# Interface chemistry of a minibinder for a MarR family regulator

The target is a MarR family transcriptional regulator from Halorubraceae, possibly a single domain of it, with the sequence: MRDESHHELEAAILRAIDDRPPVHLIDLADAVDEDPIAVERACTQLDEDGYLRPAPQGLYTLTDAGRRRLADRR

The starting design is a 90-residue minibinder with the sequence: NSGMSAAEVLALLRRKLSLGERGIIIYARKKLKKKMAAGAPESAVDDAREVIVRLLKRFLGIGQDDAEYILDTLLEVPDEEVEAALAKPQ

Structure prediction before any mutation:
Amino acid sequence: MRDESHHELEAAILRAIDDRPPVHLIDLADAVDEDPIAVERACTQLDEDGYLRPAPQGLYTLTDAGRRRLADRR
Amino acid sequence: NSGMSAAEVLALLRRKLSLGERGIIIYARKKLKKKMAAGAPESAVDDAREVIVRLLKRFLGIGQDDAEYILDTLLEVPDEEVEAALAKPQ
């Protein structure tokens, strides 16, 4: 499901990961100040869309596409 | 894949997950059970199940079948037993 607030959450997630990759889901949810379940769902969507990549032990990194999306101010 | 008892599953989770990770799993399990009790649509229940499956896969580095087995086991365990095993440090 994608609406304007979900899109804003995705952008905040990408920014938080770019700030100091890799980032654990717990720390990411704290950084964006959102429900960790909502953050996990958003991260799953970003992964499916090719913008981030899961790493072992609950960590996330950005893909090249994720960095480009962030540069386009999405 | 497993044959692990509920006690063995709880011990595995306590050993392998950080306190914070255990907290997220307990929280997500509670939300799932609330949806089930409220008679939420099957798609909403499936989505909530998949959150926990994904968390288990990522936190433990395990596959889909193992994660589903662990979730099914956790859903059968009384809430007090899950809390006692996973919500406490050490």

The site on the target comprises helical residues L25, I26, P36, I37, E40, R41 and T44, strand residues P54, A55, L59 and Y60, and loop residues H24, D35, Q57 and G58. The binder meets it with E21, I24, Y27 and K31 of its second helix and V51, R54, L55, R58 and F59 of its third. All structures and effects described here are computed predictions and may differ from real binding. Each variant is built on the best design so far, called the reference, and compared with it. Mutations always refer to the binder.

## Contacts along the second and third helices

In binding terms, the K31I/F59W variant is predicted to be severely impaired. In the reference, K31 of the second helix lies against target I37, and F59 of the third rests on target H24 and G58. The variant cannot be placed reliably on the target. Tryptophan may be too large for the space beside that backbone, or a β-branched isoleucine may suit position 31 poorly, but the two effects cannot be separated. Both mutations are dropped.

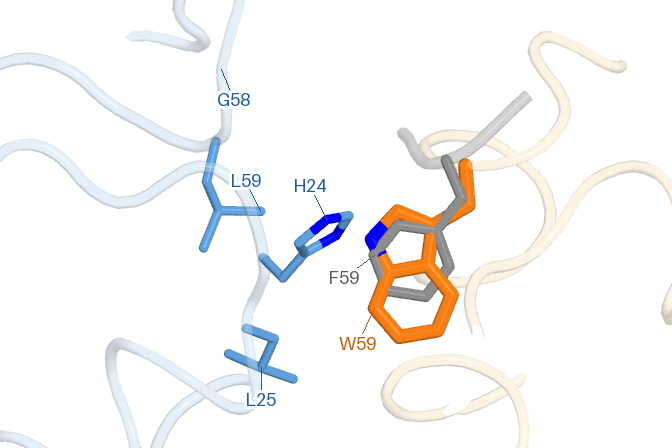
F59W near target H24, L25, G58 and L59, with the old side chain in gray, the new one in orange and target residues in blue. Throughout, dashed lines are the polar contacts of just the one model drawn; a bond that most other predictions lack is treated as absent in the text.

With the reference as the baseline, Y27Q lowers predicted affinity. The tyrosine hydrogen-bonds to target D35 and lies across D35, P36 and I37. Glutamine keeps the hydrogen bond but packs against I37 alone. Elsewhere, binder K31 gains a salt bridge to D35, while binder R58 loses its backbone hydrogen bond to target G58. Since the polar link to D35 survives, the broad face of the ring is probably what is missed. Y27 stays.

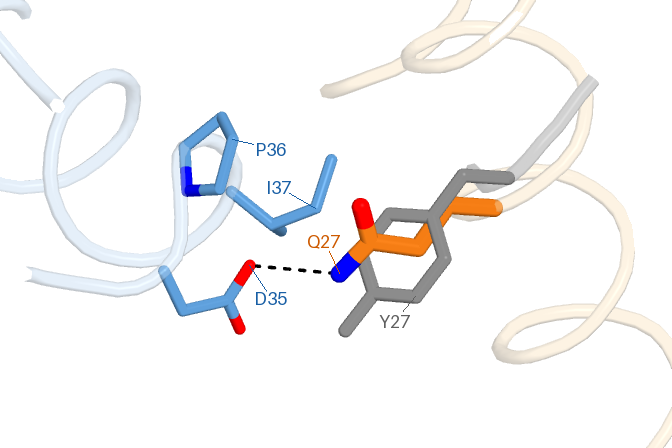
Y27Q beside target D35, P36 and I37.

R54Y/L55F is flagged for a likely large loss of affinity. In the reference's third helix, R54 forms a salt bridge with target E40 and both hydrogen-bonds to and leans on T44, while L55 touches E40. No dependable complex emerges for the variant. Tyrosine cannot supply the positive charge, and two adjacent rings may crowd the surface, although neither mutation can be blamed individually. The pair is discarded.

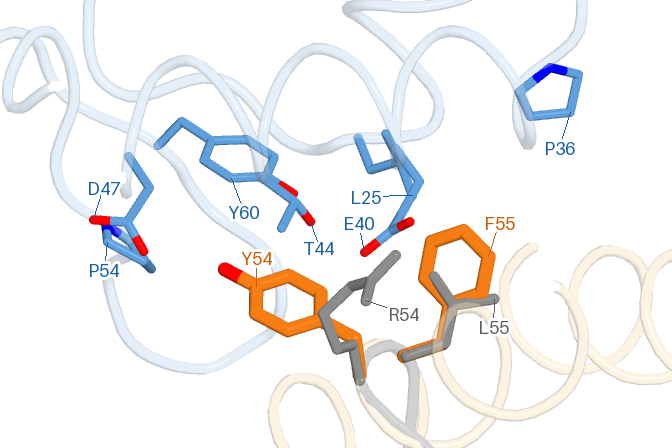
R54Y/L55F laid onto the earlier design's pose, with target L25, P36, E40, T44, D47, P54 and Y60.

When it comes to I24A/Y27Q, modelled binding gets much worse. The variant gives up both the isoleucine that contacts target I26 and the ring that covers D35, P36 and I37, and its position on the target becomes uncertain. The decline exceeds that of Y27Q alone, which suggests that nonpolar bulk at position 24 matters, at least once the tyrosine is gone. Neither mutation is kept.

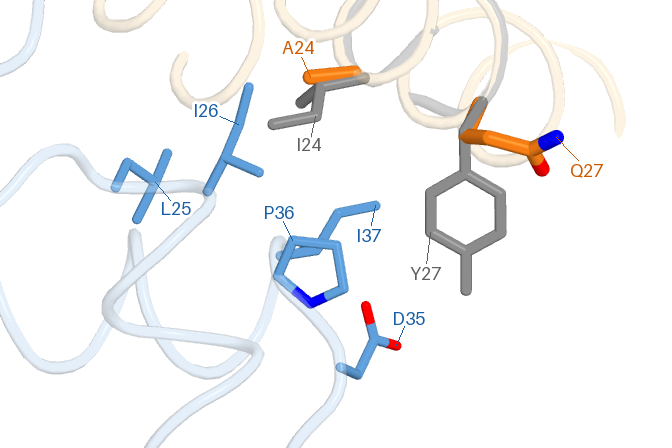
I24A/Y27Q laid onto the earlier design's pose, with target L25, I26, D35, P36 and I37.

## The nonpolar patch around target L25, I26 and P36

Variant I24L, assessed against the target, gives a predicted gain in affinity. Where isoleucine contacts target I26, leucine reaches P36, and binder L55 meanwhile loses its packing against E40. The two isomers are equally large, but leucine branches farther from the backbone and generally sits more comfortably in a helix. The gain may therefore reflect shape, helix stability or both. I24L is carried forward in the new reference.

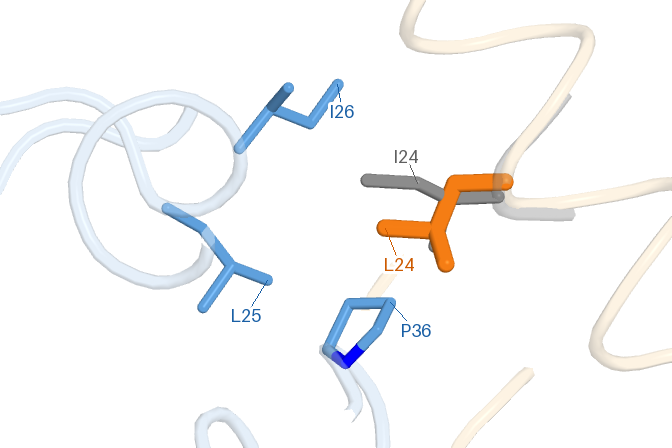
I24L among target L25, I26 and P36.

The binder is next altered by A44E/L55M, and its predicted grip on the target tightens. Position 44, in the third helix, makes no lasting contact as alanine or glutamate. L55 only grazes target L25 and E40, whereas M55 settles against L25. Binder L24 also adds L25 and I26 to its contacts, and V51 adds E40. The longer, flexible methionine plausibly lets this patch close up, but an indirect contribution from E44 cannot be excluded. Both mutations enter the reference.

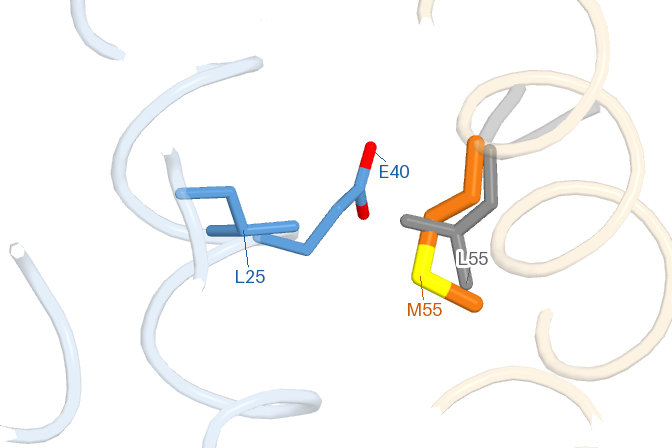
L55M next to target L25 and E40.

## The third helix and its neighbours

Binding is predicted to be heavily impaired in the D47E/V51A variant. In the reference, binder D47 only brushes target R41, while V51 is nestled against I37, E40 and R41. The variant has no well-defined binding mode. Glutamate preserves the charge at position 47, whereas alanine strips two methyl groups from a closely fitted site, so V51A is the likelier cause, though it is not tested alone. The reference is unchanged.

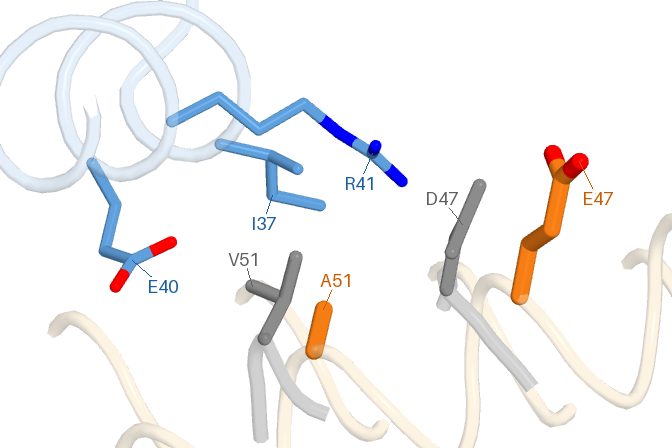
D47E/V51A with target I37, E40 and R41.

Relative to the reference, R58G sharply lowers predicted affinity. Binder R58 lies along target P54, G58 and Y60, hydrogen-bonds to the backbone of A55 and L59, and shares a backbone-to-backbone hydrogen bond with G58. With glycine, no trustworthy complex is found. Arginine seems to suit this region because its long stem provides packing while its tip offers donors to backbone carbonyls. Glycine offers neither and may also weaken the helix. R58 is retained.

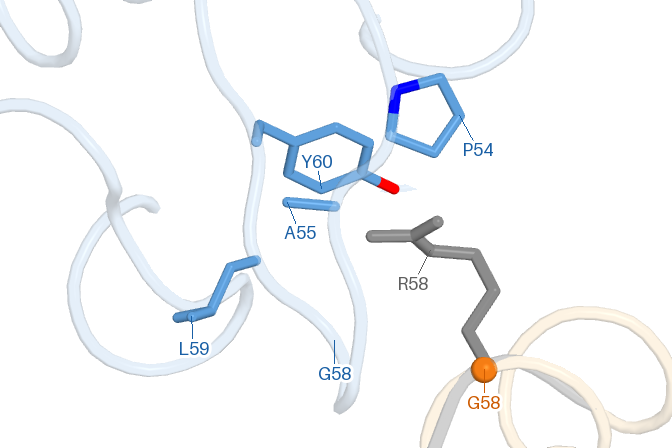
R58G laid onto the earlier design's pose, with target P54, A55, G58, L59 and Y60.

K31Q is flagged as probably neutral for affinity. Lysine and glutamine both rest against target I37 from the second helix. The contact presumably relies on the methylene groups they share, with little need for the positive charge. As the variant offers no advantage, K31 stays.

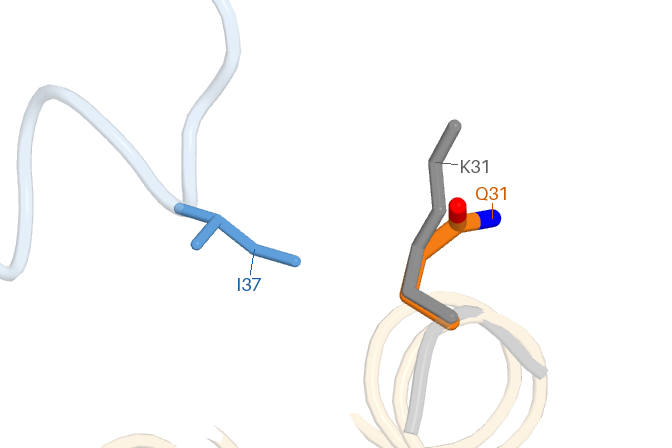
K31Q against target I37.

With M55S, modelled binding gets far worse. Methionine reaches target L25 in the reference, and the serine variant cannot be positioned with any certainty. Serine is short and polar, so it probably leaves a gap beside that leucine. Both leucine and methionine support a complex here, which points to a need for a sizeable nonpolar side chain. M55 is kept.

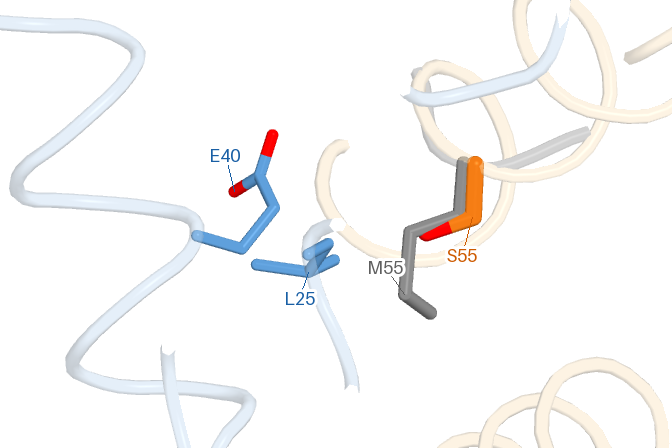
M55S laid onto the earlier design's pose, with target L25 and E40.

Variant N1S/R58G shows a large predicted loss in affinity. N1, in the loop at the binder's amino terminus, has no persistent contact with the target. R58G again removes the side chain that spans target P54, G58 and Y60, and again no reliable placement results. That mutation is sufficient to explain the outcome, and N1S brings no evident compensation. Both are set aside.

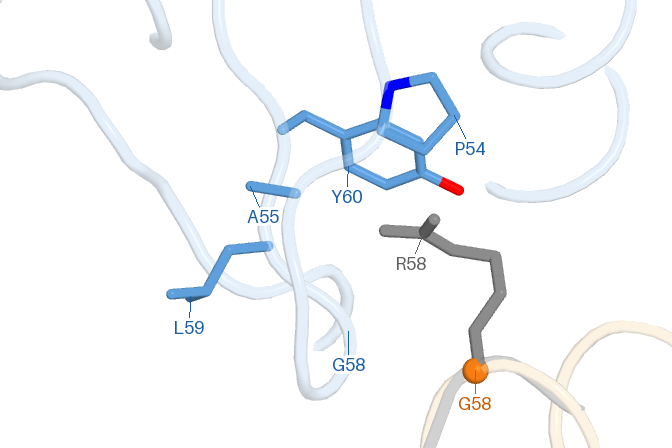
R58G laid onto the earlier design's pose, with target P54, A55, G58, L59 and Y60.

## Positions in and around the contact surface

The binder is altered by G20A/D47E, and its predicted grip stays about as it was. In the second helix, G20 hardly meets target I26, whereas alanine presses its methyl group against it. Binder L24, however, loses contact with target L25, which may offset the addition. E47 skims target R41 much as the aspartate does. Its tolerance here strengthens the case against V51A in the earlier pair. Neither mutation is adopted.

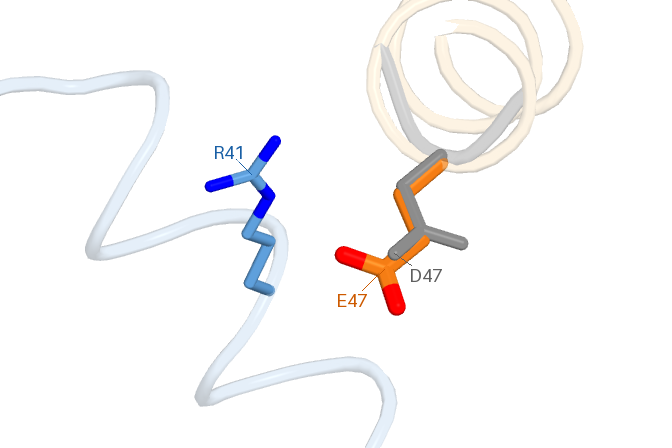
D47E near target R41.

For binding, the R54I variant is expected to be greatly impaired. R54 packs against target E40 and T44, forming a salt bridge with the first and a hydrogen bond with the second. Isoleucine can form neither bond, and the variant finds no convincing place on the target. Together with the variant containing R54Y, this suggests that the site calls for a long, positively charged donor. R54 remains.

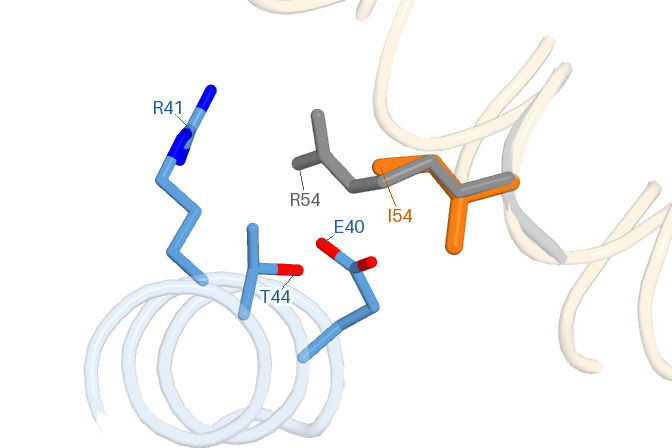
R54I laid onto the earlier design's pose, with target E40, R41 and T44.

Compared with the reference, D47E/R58G greatly lowers predicted affinity. The binder shifts on the target, and neither new residue holds a stable contact. The faint touch of position 47 on target R41 disappears, as do the packing and hydrogen bonds of binder R58, and V51 comes away from R41. Since R58G is highly damaging alone and D47E is tolerated alongside G20A, the missing arginine is the probable cause. The variant is discarded.

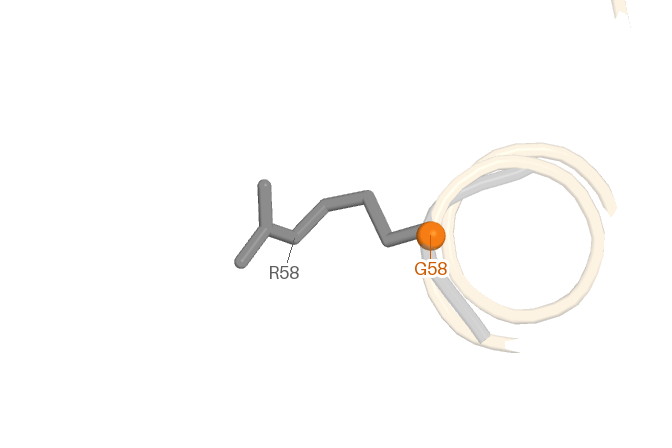
R58G with the old binder laid onto the new pose, where no target residue is close enough to be drawn.

M36I is flagged for a likely steep loss of affinity. Binder M36, in the second helix, has no regular contact with the target, yet the variant yields no credible complex. The contacts do not explain this result, although a β-branched residue might disturb the binder's own fold. M36 stays.

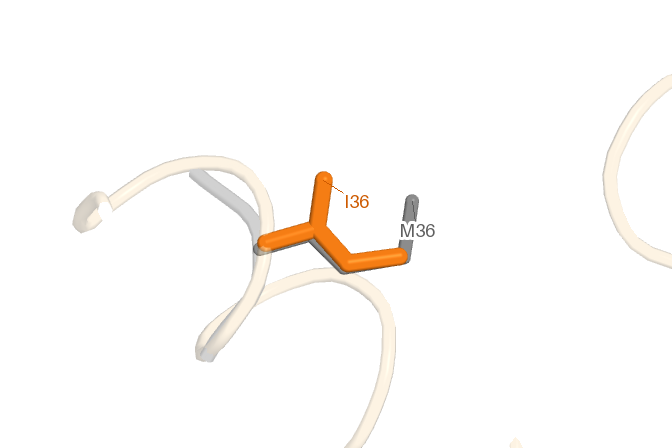
M36I laid onto the earlier design's pose, with no target residue close enough to be drawn.

As for A28N, predicted binding gets much worse. A28, in the second helix, only just reaches target I37, and with asparagine the binder's placement becomes unreliable. So light a contact explains little by itself. The larger, polar amide may fit badly beside I37, or it may destabilize the helix. A28 is retained.

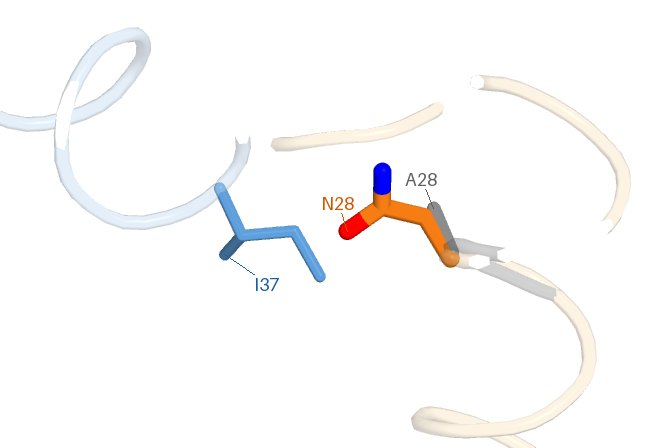
A28N laid onto the earlier design's pose, beside target I37.

## The resulting interface

The best design overall carries I24L/A44E/L55M and has the sequence: NSGMSAAEVLALLRRKLSLGERGLIIYARKKLKKKMAAGAPESEVDDAREVIVRMLKRFLGIGQDDAEYILDTLLEVPDEEVEAALAKPQ

Its interface is confidently modelled, and it is predicted to bind better than the starting design.

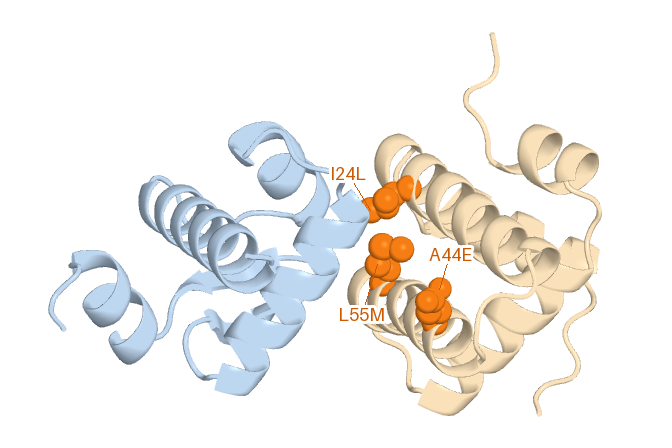
The whole final complex, with the target in pale blue, the binder in pale orange and the side chains that differ from the start as orange spheres.

The predictions favor a nonpolar centre flanked by specific polar contacts. At the centre, they prefer binder L24 against target L25, I26 and P36, together with M55 against L25, although methionine's advantage is seen only alongside A44E. Binder V51 appears to supply useful bulk against target I37, E40 and R41. Around these, they favor a tyrosine at position 27 that bonds to target D35 and covers I37, an arginine at 54 for target E40 and T44, and an arginine at 58 for the target's backbone and side chains between P54 and Y60. Binder E21 and F59 both meet target H24, but neither is varied alone, so their requirements remain open.

There is modelled latitude for glutamine at binder position 31 and for G20A and D47E together, without evident benefit. The predictions argue against replacing either arginine, removing the ring at 27, or placing small residues at 55 and probably at 24 and 51. They also disfavor A28N and M36I, so a position with little or no target contact should not be assumed free to change.